Interface mutations in a nanobody designed against a LysR family regulator

The starting design is a 118-residue nanobody (VHH) modelled against a LysR family transcriptional regulator from the PVC group.

Target sequence: MLQMTTTLSEVKPKCKLWLTSQTRQSPFGDGKWRLLKAIDQTGSLKAATELLGISYRKAWGDLKNVQTLLGADLIEKHRGGKQGGTTCLTPLGKKWLDAYTNFRSDIDTAMTTAYDKHIKELNTN

Starting nanobody: EVQLQASGGGLVQPGGSLRLSCAASGIEVIFFDMSWYRQAPGKQREVVATISIFNSINYQDSVEGRFTISRDMAKNTVYLQMNSLKPEDTAVYFCNAESDGPRPKNYWGQGTQVTVSS

Predicted starting complex, target first:
Amino acid sequence: MLQMTTTLSEVKPKCKLWLTSQTRQSPFGDGKWRLLKAIDQTGSLKAATELLGISYRKAWGDLKNVQTLLGADLIEKHRGGKQGGTTCLTPLGKKWLDAYTNFRSDIDTAMTTAYDKHIKELNTN
Amino acid sequence: EVQLQASGGGLVQPGGSLRLSCAASGIEVIFFDMSWYRQAPGKQREVVATISIFNSINYQDSVEGRFTISRDMAKNTVYLQMNSLKPEDTAVYFCNAESDGPRPKNYWGQGTQVTVSS
């Protein structure tokens, strides 16, 4: 029985984006953005991975790889707190988070404009 | 367990206003594309408004300028402020949360009835 999952006749555009390099490695993309945002919100890499439903080991490896590719840290760990350690964004990490957010917002706008111009009329019967 | 609780519907005269609320539990709304959909009797469900995880907002042409979607992170709630309501806005309104992360997720709330009539 089709219920709340029925797709509307009017479709909407979506995309996934990532930055890439000559080596085809992805130093930053939607996935790493989500991770940095979750770290910024929770103050903990562990809590961020639980929020996102991904493994801690994968998240740590992804962060290590992107920091290596960029040659700079995006997160920093603080040990010896009340709960043990905390994790927060470096100033560069916050700059990447903010810049990527604005980049994707501009892309969403452009994508909607292009969809309206070239595709939307196909759904108007 | 994820729940999206839509509320705020009701009966209103043309030109009136309503604010719909979608209170989320089990997820953080800032990590989802949040949308309001509506379905009138005998019509297909249609998207009314969307706010993306990147803060991009889009409206259906027929509601732009009259409806406003917003988020309140402290209450983990998404709103649809509906002004200058018209009889054609009569429908059941549904809240939707969608994520394209490594484990894609799509959640629907229960609908709330909006009726605009004199």

Residues are numbered sequentially along each chain, without an antibody scheme. In CDR1, Glu28, Ile30 and Phe31 lie against a helical patch formed by target Lys37, Ala38, Gln41, Leu51 and Leu52. In CDR2, Ile53 and Phe54 rest on target Trp33, while Ser52 and Ser56 meet target Asp108. Binder Asp33 and Glu98 form salt bridges with target Lys14, and the framework touches the target's N-terminus.

All structures and outcomes here come from computational prediction of the interface, not from measurement. Each step mutates the parent sequence, meaning the best nanobody so far.

Step 1. I53L changes a CDR2 residue resting on target Trp33, and G101A changes a CDR3 glycine with no stable contact. The pair is predicted to be neutral and is not kept. Leu53 stays on Trp33 and adds a backbone hydrogen bond to target Lys37, while Ala101 reaches target Arg34, without evident net gain.

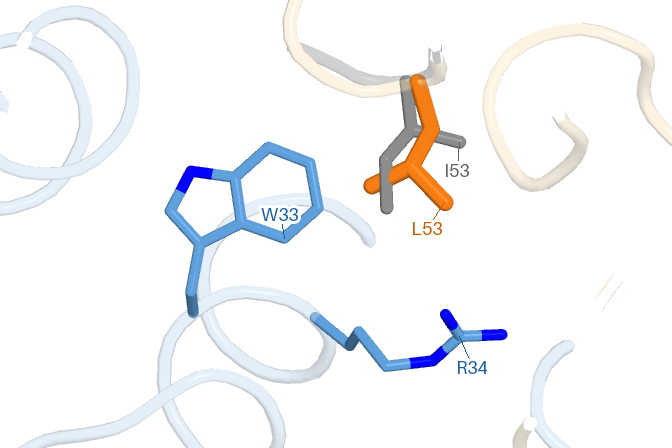
I53L beside target Trp33 and Arg34, with the old side chain in gray, the new one in orange and target residues in blue. Dashes in these pictures mark polar contacts in a single prediction; the text follows the consensus of the predictions, so the two can differ.

Step 2. S52Y and S56A replace two CDR2 serines, the first hydrogen-bonded to target Asp108 and the second lying against it. The calculation favors this variant, which becomes the parent sequence. Tyr52 hydrogen-bonds to the backbone of target Pro13 and covers target Met111 and Thr112, while Ala56 remains on Asp108. The larger side chain plausibly helps by bridging a loop and a helix, though the mutations cannot be credited separately.

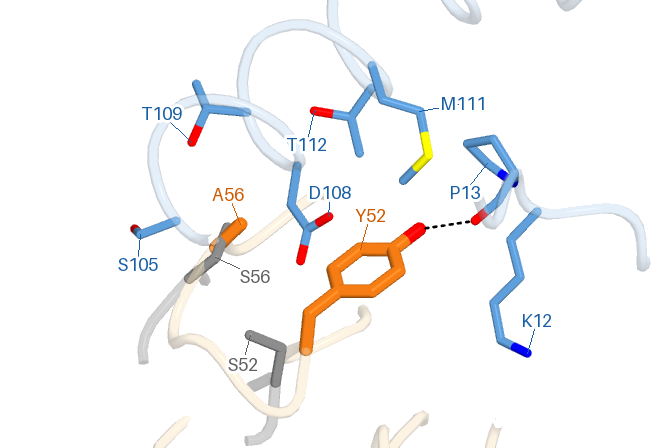
S52Y and S56A with target Pro13, Asp108, Met111 and Thr112.

Step 3. S35M alters a serine that grazes target Lys12, and F54L removes a ring lying against target Asp30, Trp33, Tyr100 and Arg104. Together they are predicted to be strongly deleterious. No reliable binding arrangement emerges, so new contacts cannot be assigned. Leucine may be too small to replace the ring, or methionine may crowd its surroundings.

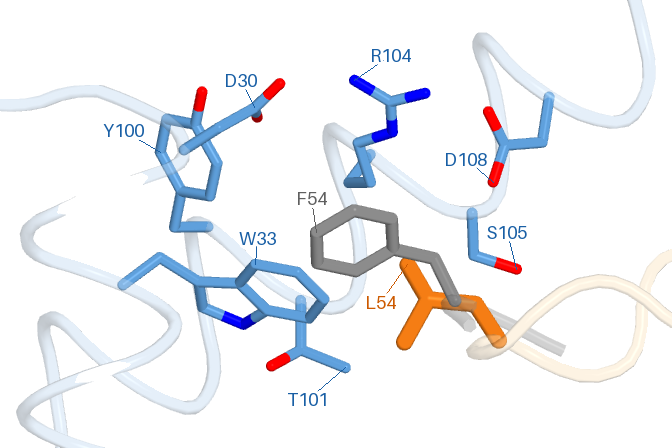
F54L among target Asp30, Trp33, Tyr100 and Arg104.

Step 4. F31I replaces the ring touching target Trp33, Arg34, Lys37, Ala38, Leu51 and Leu52, and F54G replaces the one beside target Trp33 and Arg104. The variant is expected to be a much weaker binder. Ile31 retains only the two leucines, and Gly54 merely brushes its site. Lost packing at both positions is the likely cause.

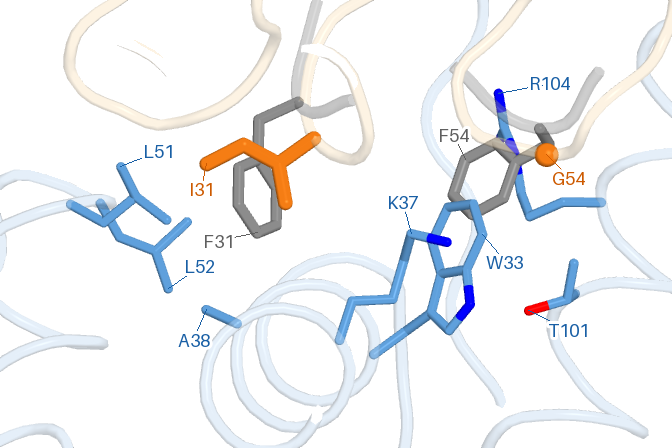
F31I and F54G with target Trp33, Lys37, Leu51, Leu52 and Arg104.

Step 5. F31N and Y52Q put amides in place of the rings on the target's Leu51 patch and on target Met111 and Thr112. The calculation strongly disfavors the combination. The nanobody cannot be placed with confidence, perhaps because small polar groups substitute poorly for rings on these partly nonpolar surfaces.

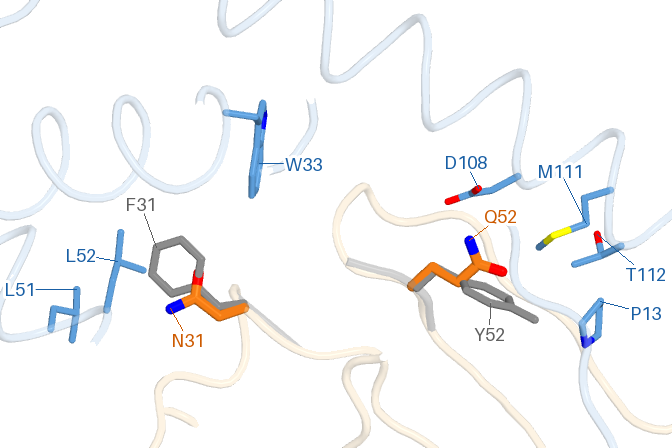
Y52Q and F31N overlaid on the parent's pose, with target Pro13, Leu51, Leu52, Met111 and Thr112.

Step 6. F31Q changes the same CDR1 ring, and E98Y changes a CDR3 glutamate that pairs with target Lys12 and Lys14. These mutations are predicted to be severely damaging. The modelled complex is too uncertain to yield contacts. Tyrosine cannot form the salt bridges and glutamine lacks a broad nonpolar face, so either could be responsible.

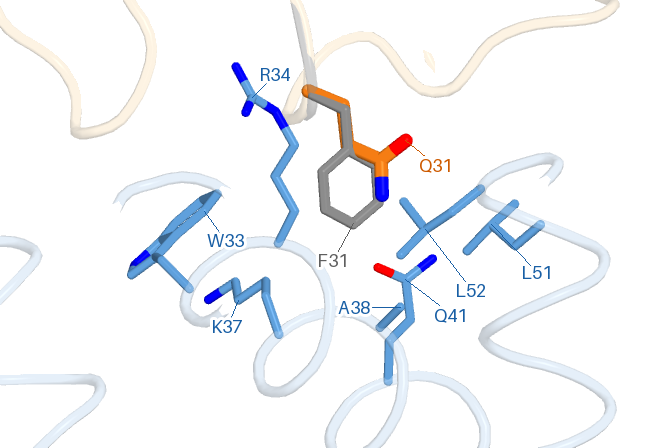
F31Q overlaid on the parent's pose, with target Lys37, Ala38, Leu51 and Leu52.

Step 7. E28V alters a contact with target Leu51, and Y52L replaces the tyrosine spanning target Pro13, Met111 and Thr112. Both together are predicted to be tolerated, and the parent sequence stands. Val28 still meets Leu51, whereas binder Leu52 shifts to target Asp108. The tyrosine's hydrogen bond thus seems dispensable, unless Val28 compensates for its loss.

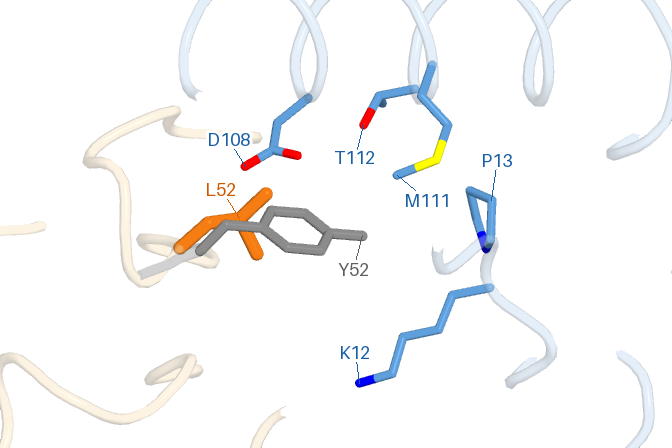
Y52L near target Pro13, Asp108, Met111 and Thr112.

Step 8. I30N and I53V replace isoleucines that touch target Lys37 and Trp33, respectively. The pair is predicted to be beneficial and is carried forward. Both contacts persist, and Asn30 adds a hydrogen bond to target Gln41. An amide probably suits this polar edge of the helix, although the smaller Val53 may also contribute.

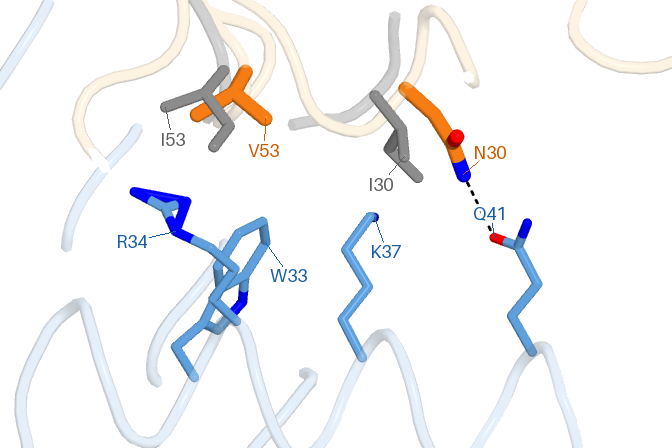
I30N and I53V with target Trp33, Arg34, Lys37 and Gln41.

Step 9. E28T changes a residue now only skimming target Gln41 and Leu51, and N58K changes a CDR2 residue on target Thr112. The result is expected to be a weaker binder and is set aside. Thr28 remains peripheral, and Lys58 gains a salt bridge to target Asp116. However, binder Asn30 loses its packing against target Lys37, and binder Asp100 switches its salt bridge from target Lys14 to Arg34. These shifts may outweigh the new charge pair.

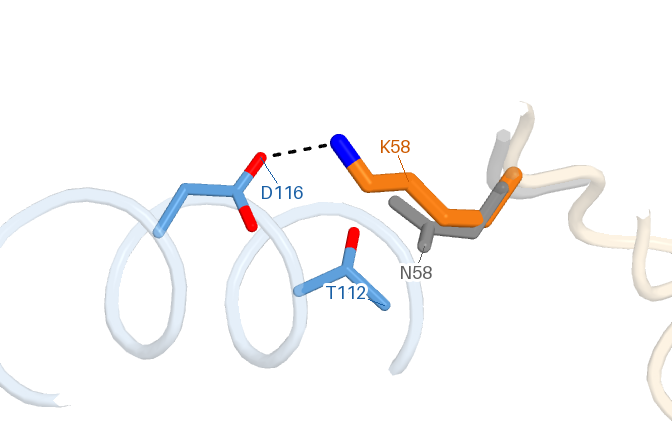
N58K beside target Thr112 and Asp116.

Step 10. F31M and F54M substitute methionine for the rings on the target's Leu51 patch and beside target Trp33. This variant is heavily disfavored by the calculation. Met54 preserves much of the earlier packing, but Met31 touches only target Lys37. Hydrophobicity alone appears insufficient, possibly because a flexible chain cannot reproduce a rigid, flat surface.

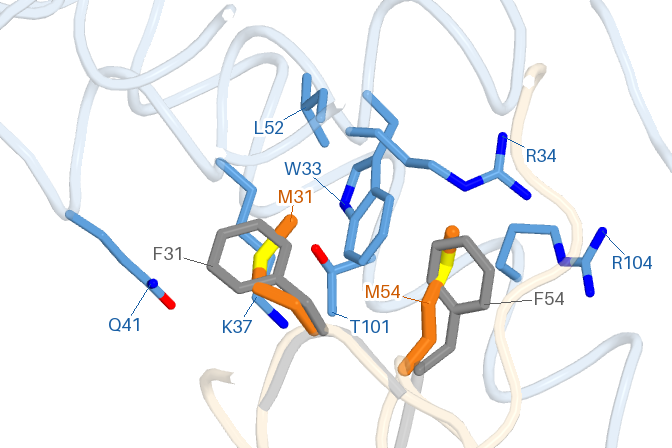
F54M and F31M with target Trp33, Lys37, Leu52 and Arg104.

Step 11. F54I replaces the ring against target Trp33, Tyr100 and Arg104, while R103K changes a CDR3 residue in marginal contact with target Gly53. The mutations are predicted to be highly deleterious. No dependable pose results. Since R103K is conservative and peripheral, the branched isoleucine is the likelier cause.

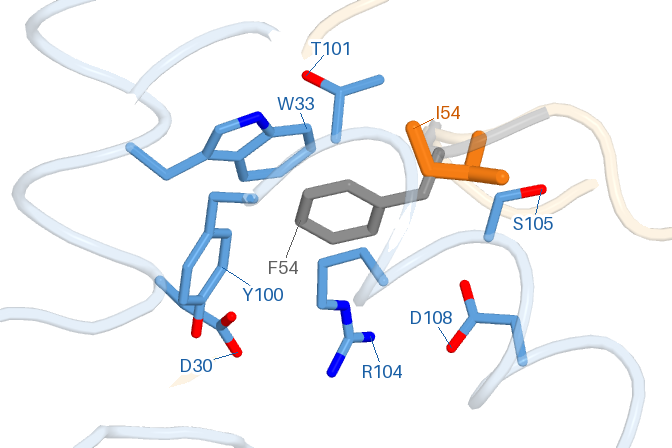
F54I among target Asp30, Trp33, Tyr100 and Arg104.

Step 12. F31E introduces an acid where the ring meets target Arg34, Lys37, Ala38, Gln41, Leu51 and Leu52, and N58L alters the contact with target Thr112. A far weaker binder is expected. Leu58 extends its packing to target Pro13 and Tyr115, but Glu31 hardly engages the target. The nearby basic residues apparently do not make this a site for a carboxylate.

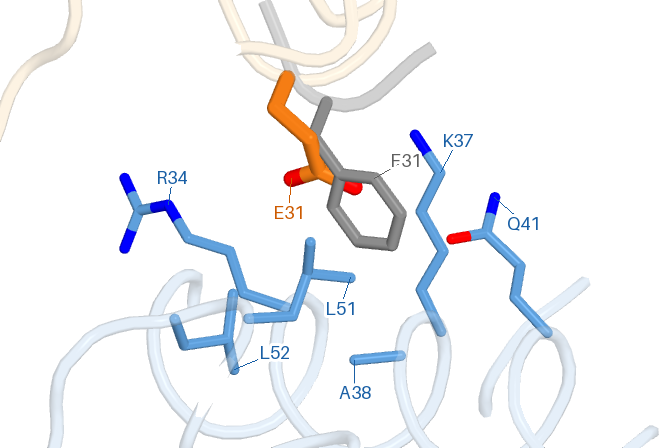
F31E with target Arg34, Lys37, Gln41, Leu51 and Leu52.

Step 13. E28Y and R103G change two outlying residues, one brushing target Gln41 and Leu51 and the other target Gly53. They are predicted to be advantageous and enter the parent sequence. Tyr28 settles against Leu51, Gly103 makes no lasting contact, and binder Asn30 gains a backbone hydrogen bond to target Lys37. The ring may extend coverage of the nonpolar patch, though removing the arginine could also help.

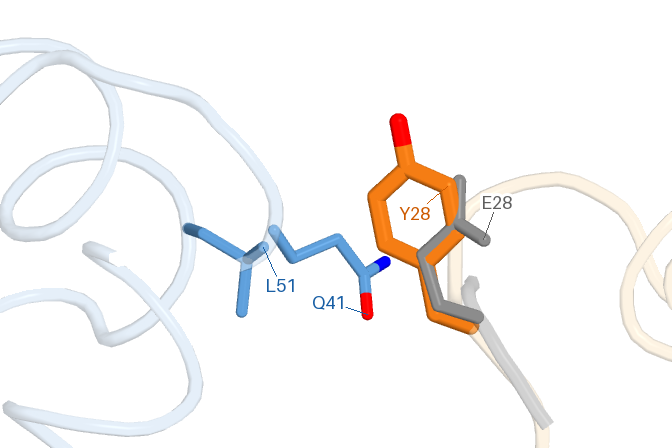
E28Y beside target Gln41 and Leu51.

Step 14. Y52N replaces the tyrosine contacting target Pro13, Asp108, Met111 and Thr112, and V53P replaces the valine on target Trp33. The calculation disfavors the pair by a wide margin. Asn52 only hydrogen-bonds to Asp108, while Pro53 keeps Trp33 and adds a backbone hydrogen bond to target Lys37. Binder Tyr37 and Arg45 lose target Glu10. Reduced packing or proline's constraint on CDR2 could explain the result.

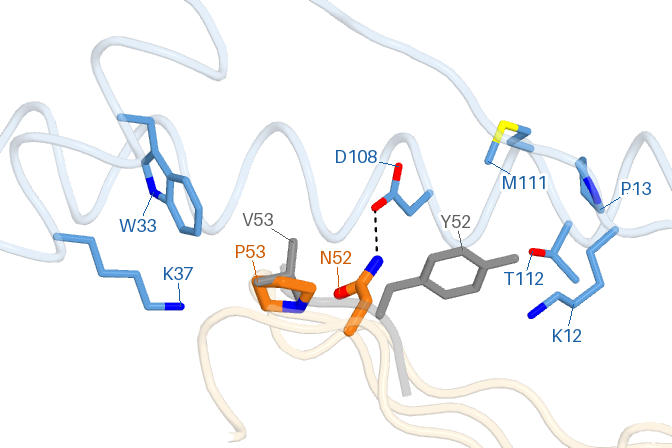
Y52N and V53P with target Pro13, Trp33, Lys37, Asp108 and Met111.

Step 15. F32Y modifies a CDR1 residue with no persistent target contact, and N58S shortens the side chain on target Thr112. The effect is predicted to be neutral, leaving the parent sequence unchanged. Tyr32 stays out of the interface and Ser58 still touches Thr112, consistent with the lack of change.

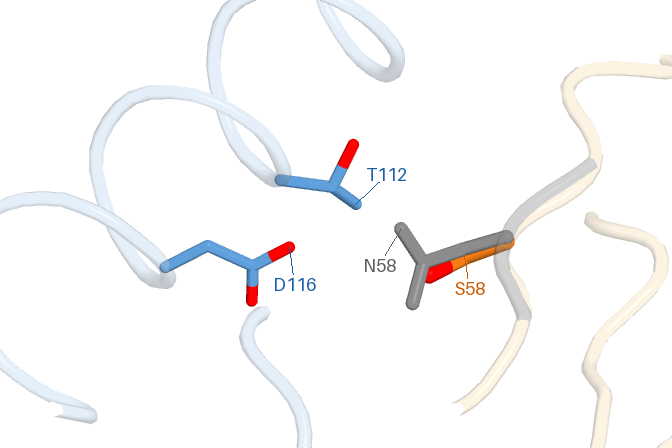
N58S beside target Thr112 and Asp116.

Step 16. S35T adds a methyl group to the serine grazing target Lys12, and N58S again alters the contact with target Thr112. This pair is predicted to be tolerated, with no advantage, and is not retained. Thr35 sits more closely against Lys12, Ser58 keeps Thr112, and binder Val47 meets target Glu10. These small additions seem to matter little.

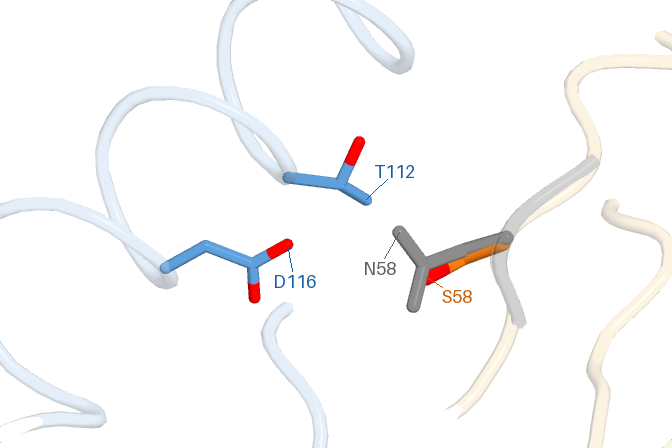
N58S with target residues Thr112 and Asp116.

Step 17. F31E replaces the ring on target Lys37, Ala38, Leu51 and Leu52, and V53S replaces the valine on target Trp33. The combination is predicted to be very damaging. Its placement on the target is uncertain, plausibly because both neighboring nonpolar contacts are given polar side chains.

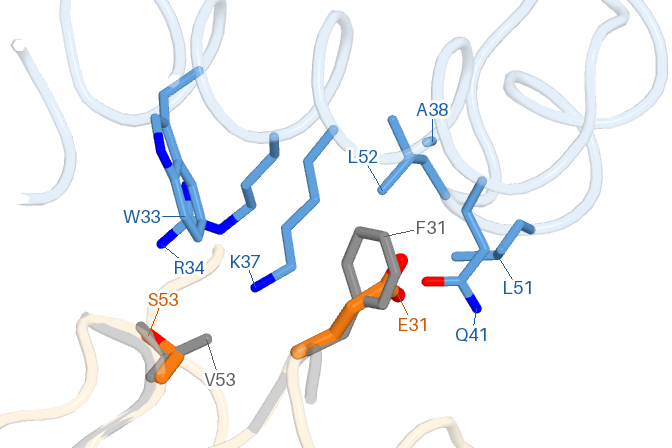
F31E and V53S overlaid on the parent's pose, with target Trp33, Lys37, Ala38, Leu51 and Leu52.

Step 18. F54M changes the ring against target Asp30, Trp33, Tyr100 and Arg104, and D100Y changes a CDR3 aspartate that pairs with target Lys14 and touches target Lys16. The variant is expected to bind much more weakly. Met54 trades Asp30 for target Thr101. The binder's new tyrosine packs against target Asp30, Arg34 and Arg104 and forms hydrogen bonds with both arginines, but the salt bridge disappears and binder Pro102 leaves target Ile54. The new contacts apparently cannot offset losing the charge, the ring or both.

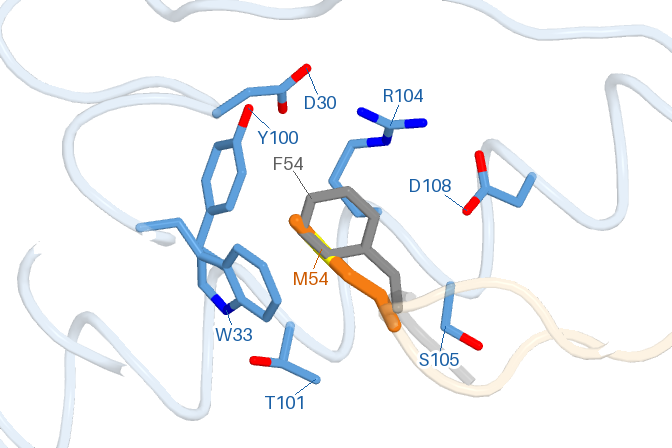
F54M among target Asp30, Trp33, Tyr100, Thr101 and Arg104.

The best design overall is that of step 13, carrying E28Y, I30N, S52Y, I53V, S56A and R103G. Its interface is confidently predicted, and it is expected to be a much stronger binder than the starting design.

Final nanobody: EVQLQASGGGLVQPGGSLRLSCAASGIYVNFFDMSWYRQAPGKQREVVATIYVFNAINYQDSVEGRFTISRDMAKNTVYLQMNSLKPEDTAVYFCNAESDGPGPKNYWGQGTQVTVSS

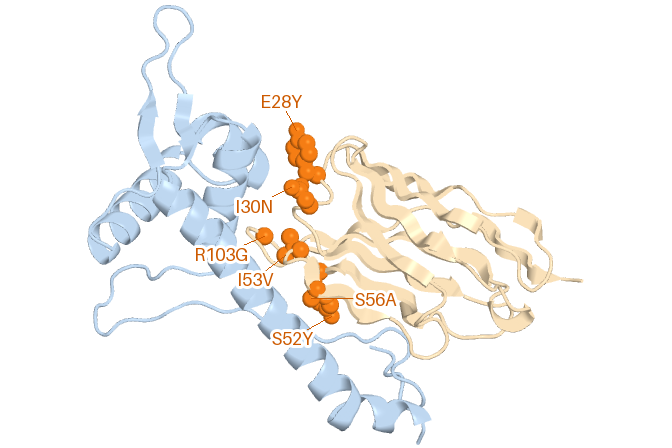
The final complex, with the target in pale blue, the binder in pale orange and side chains that differ from the start as orange spheres.

Against this target, the predictions favor two aromatic anchors: binder Phe31 on target Lys37, Ala38, Leu51 and Leu52, and binder Phe54 against target Asp30, Trp33, Tyr100 and Arg104. Every variant lacking either ring is strongly disfavored, even with a hydrophobic replacement, although each also carries a second mutation.

Around these anchors, the favored or tolerated binders have a large side chain with nonpolar surface at position 52 (tyrosine or leucine) and valine, isoleucine or leucine at position 53. An amide at position 30 facing target Gln41 and a tyrosine at position 28 on target Leu51 each belong to a favored pair, as do Ala56 and Gly103. Binder position 58 accepts asparagine or serine. Acidic binder residues at 33, 98 and 100 complement the target loop bearing Lys12, Lys14 and Lys16, and appear worth keeping, though none is varied alone.

The predictions argue against replacing either phenylalanine, putting amides at binder position 52 or serine or proline at 53, and exchanging the CDR3 acids for tyrosine. In no step do extra contacts elsewhere make up for a lost anchor.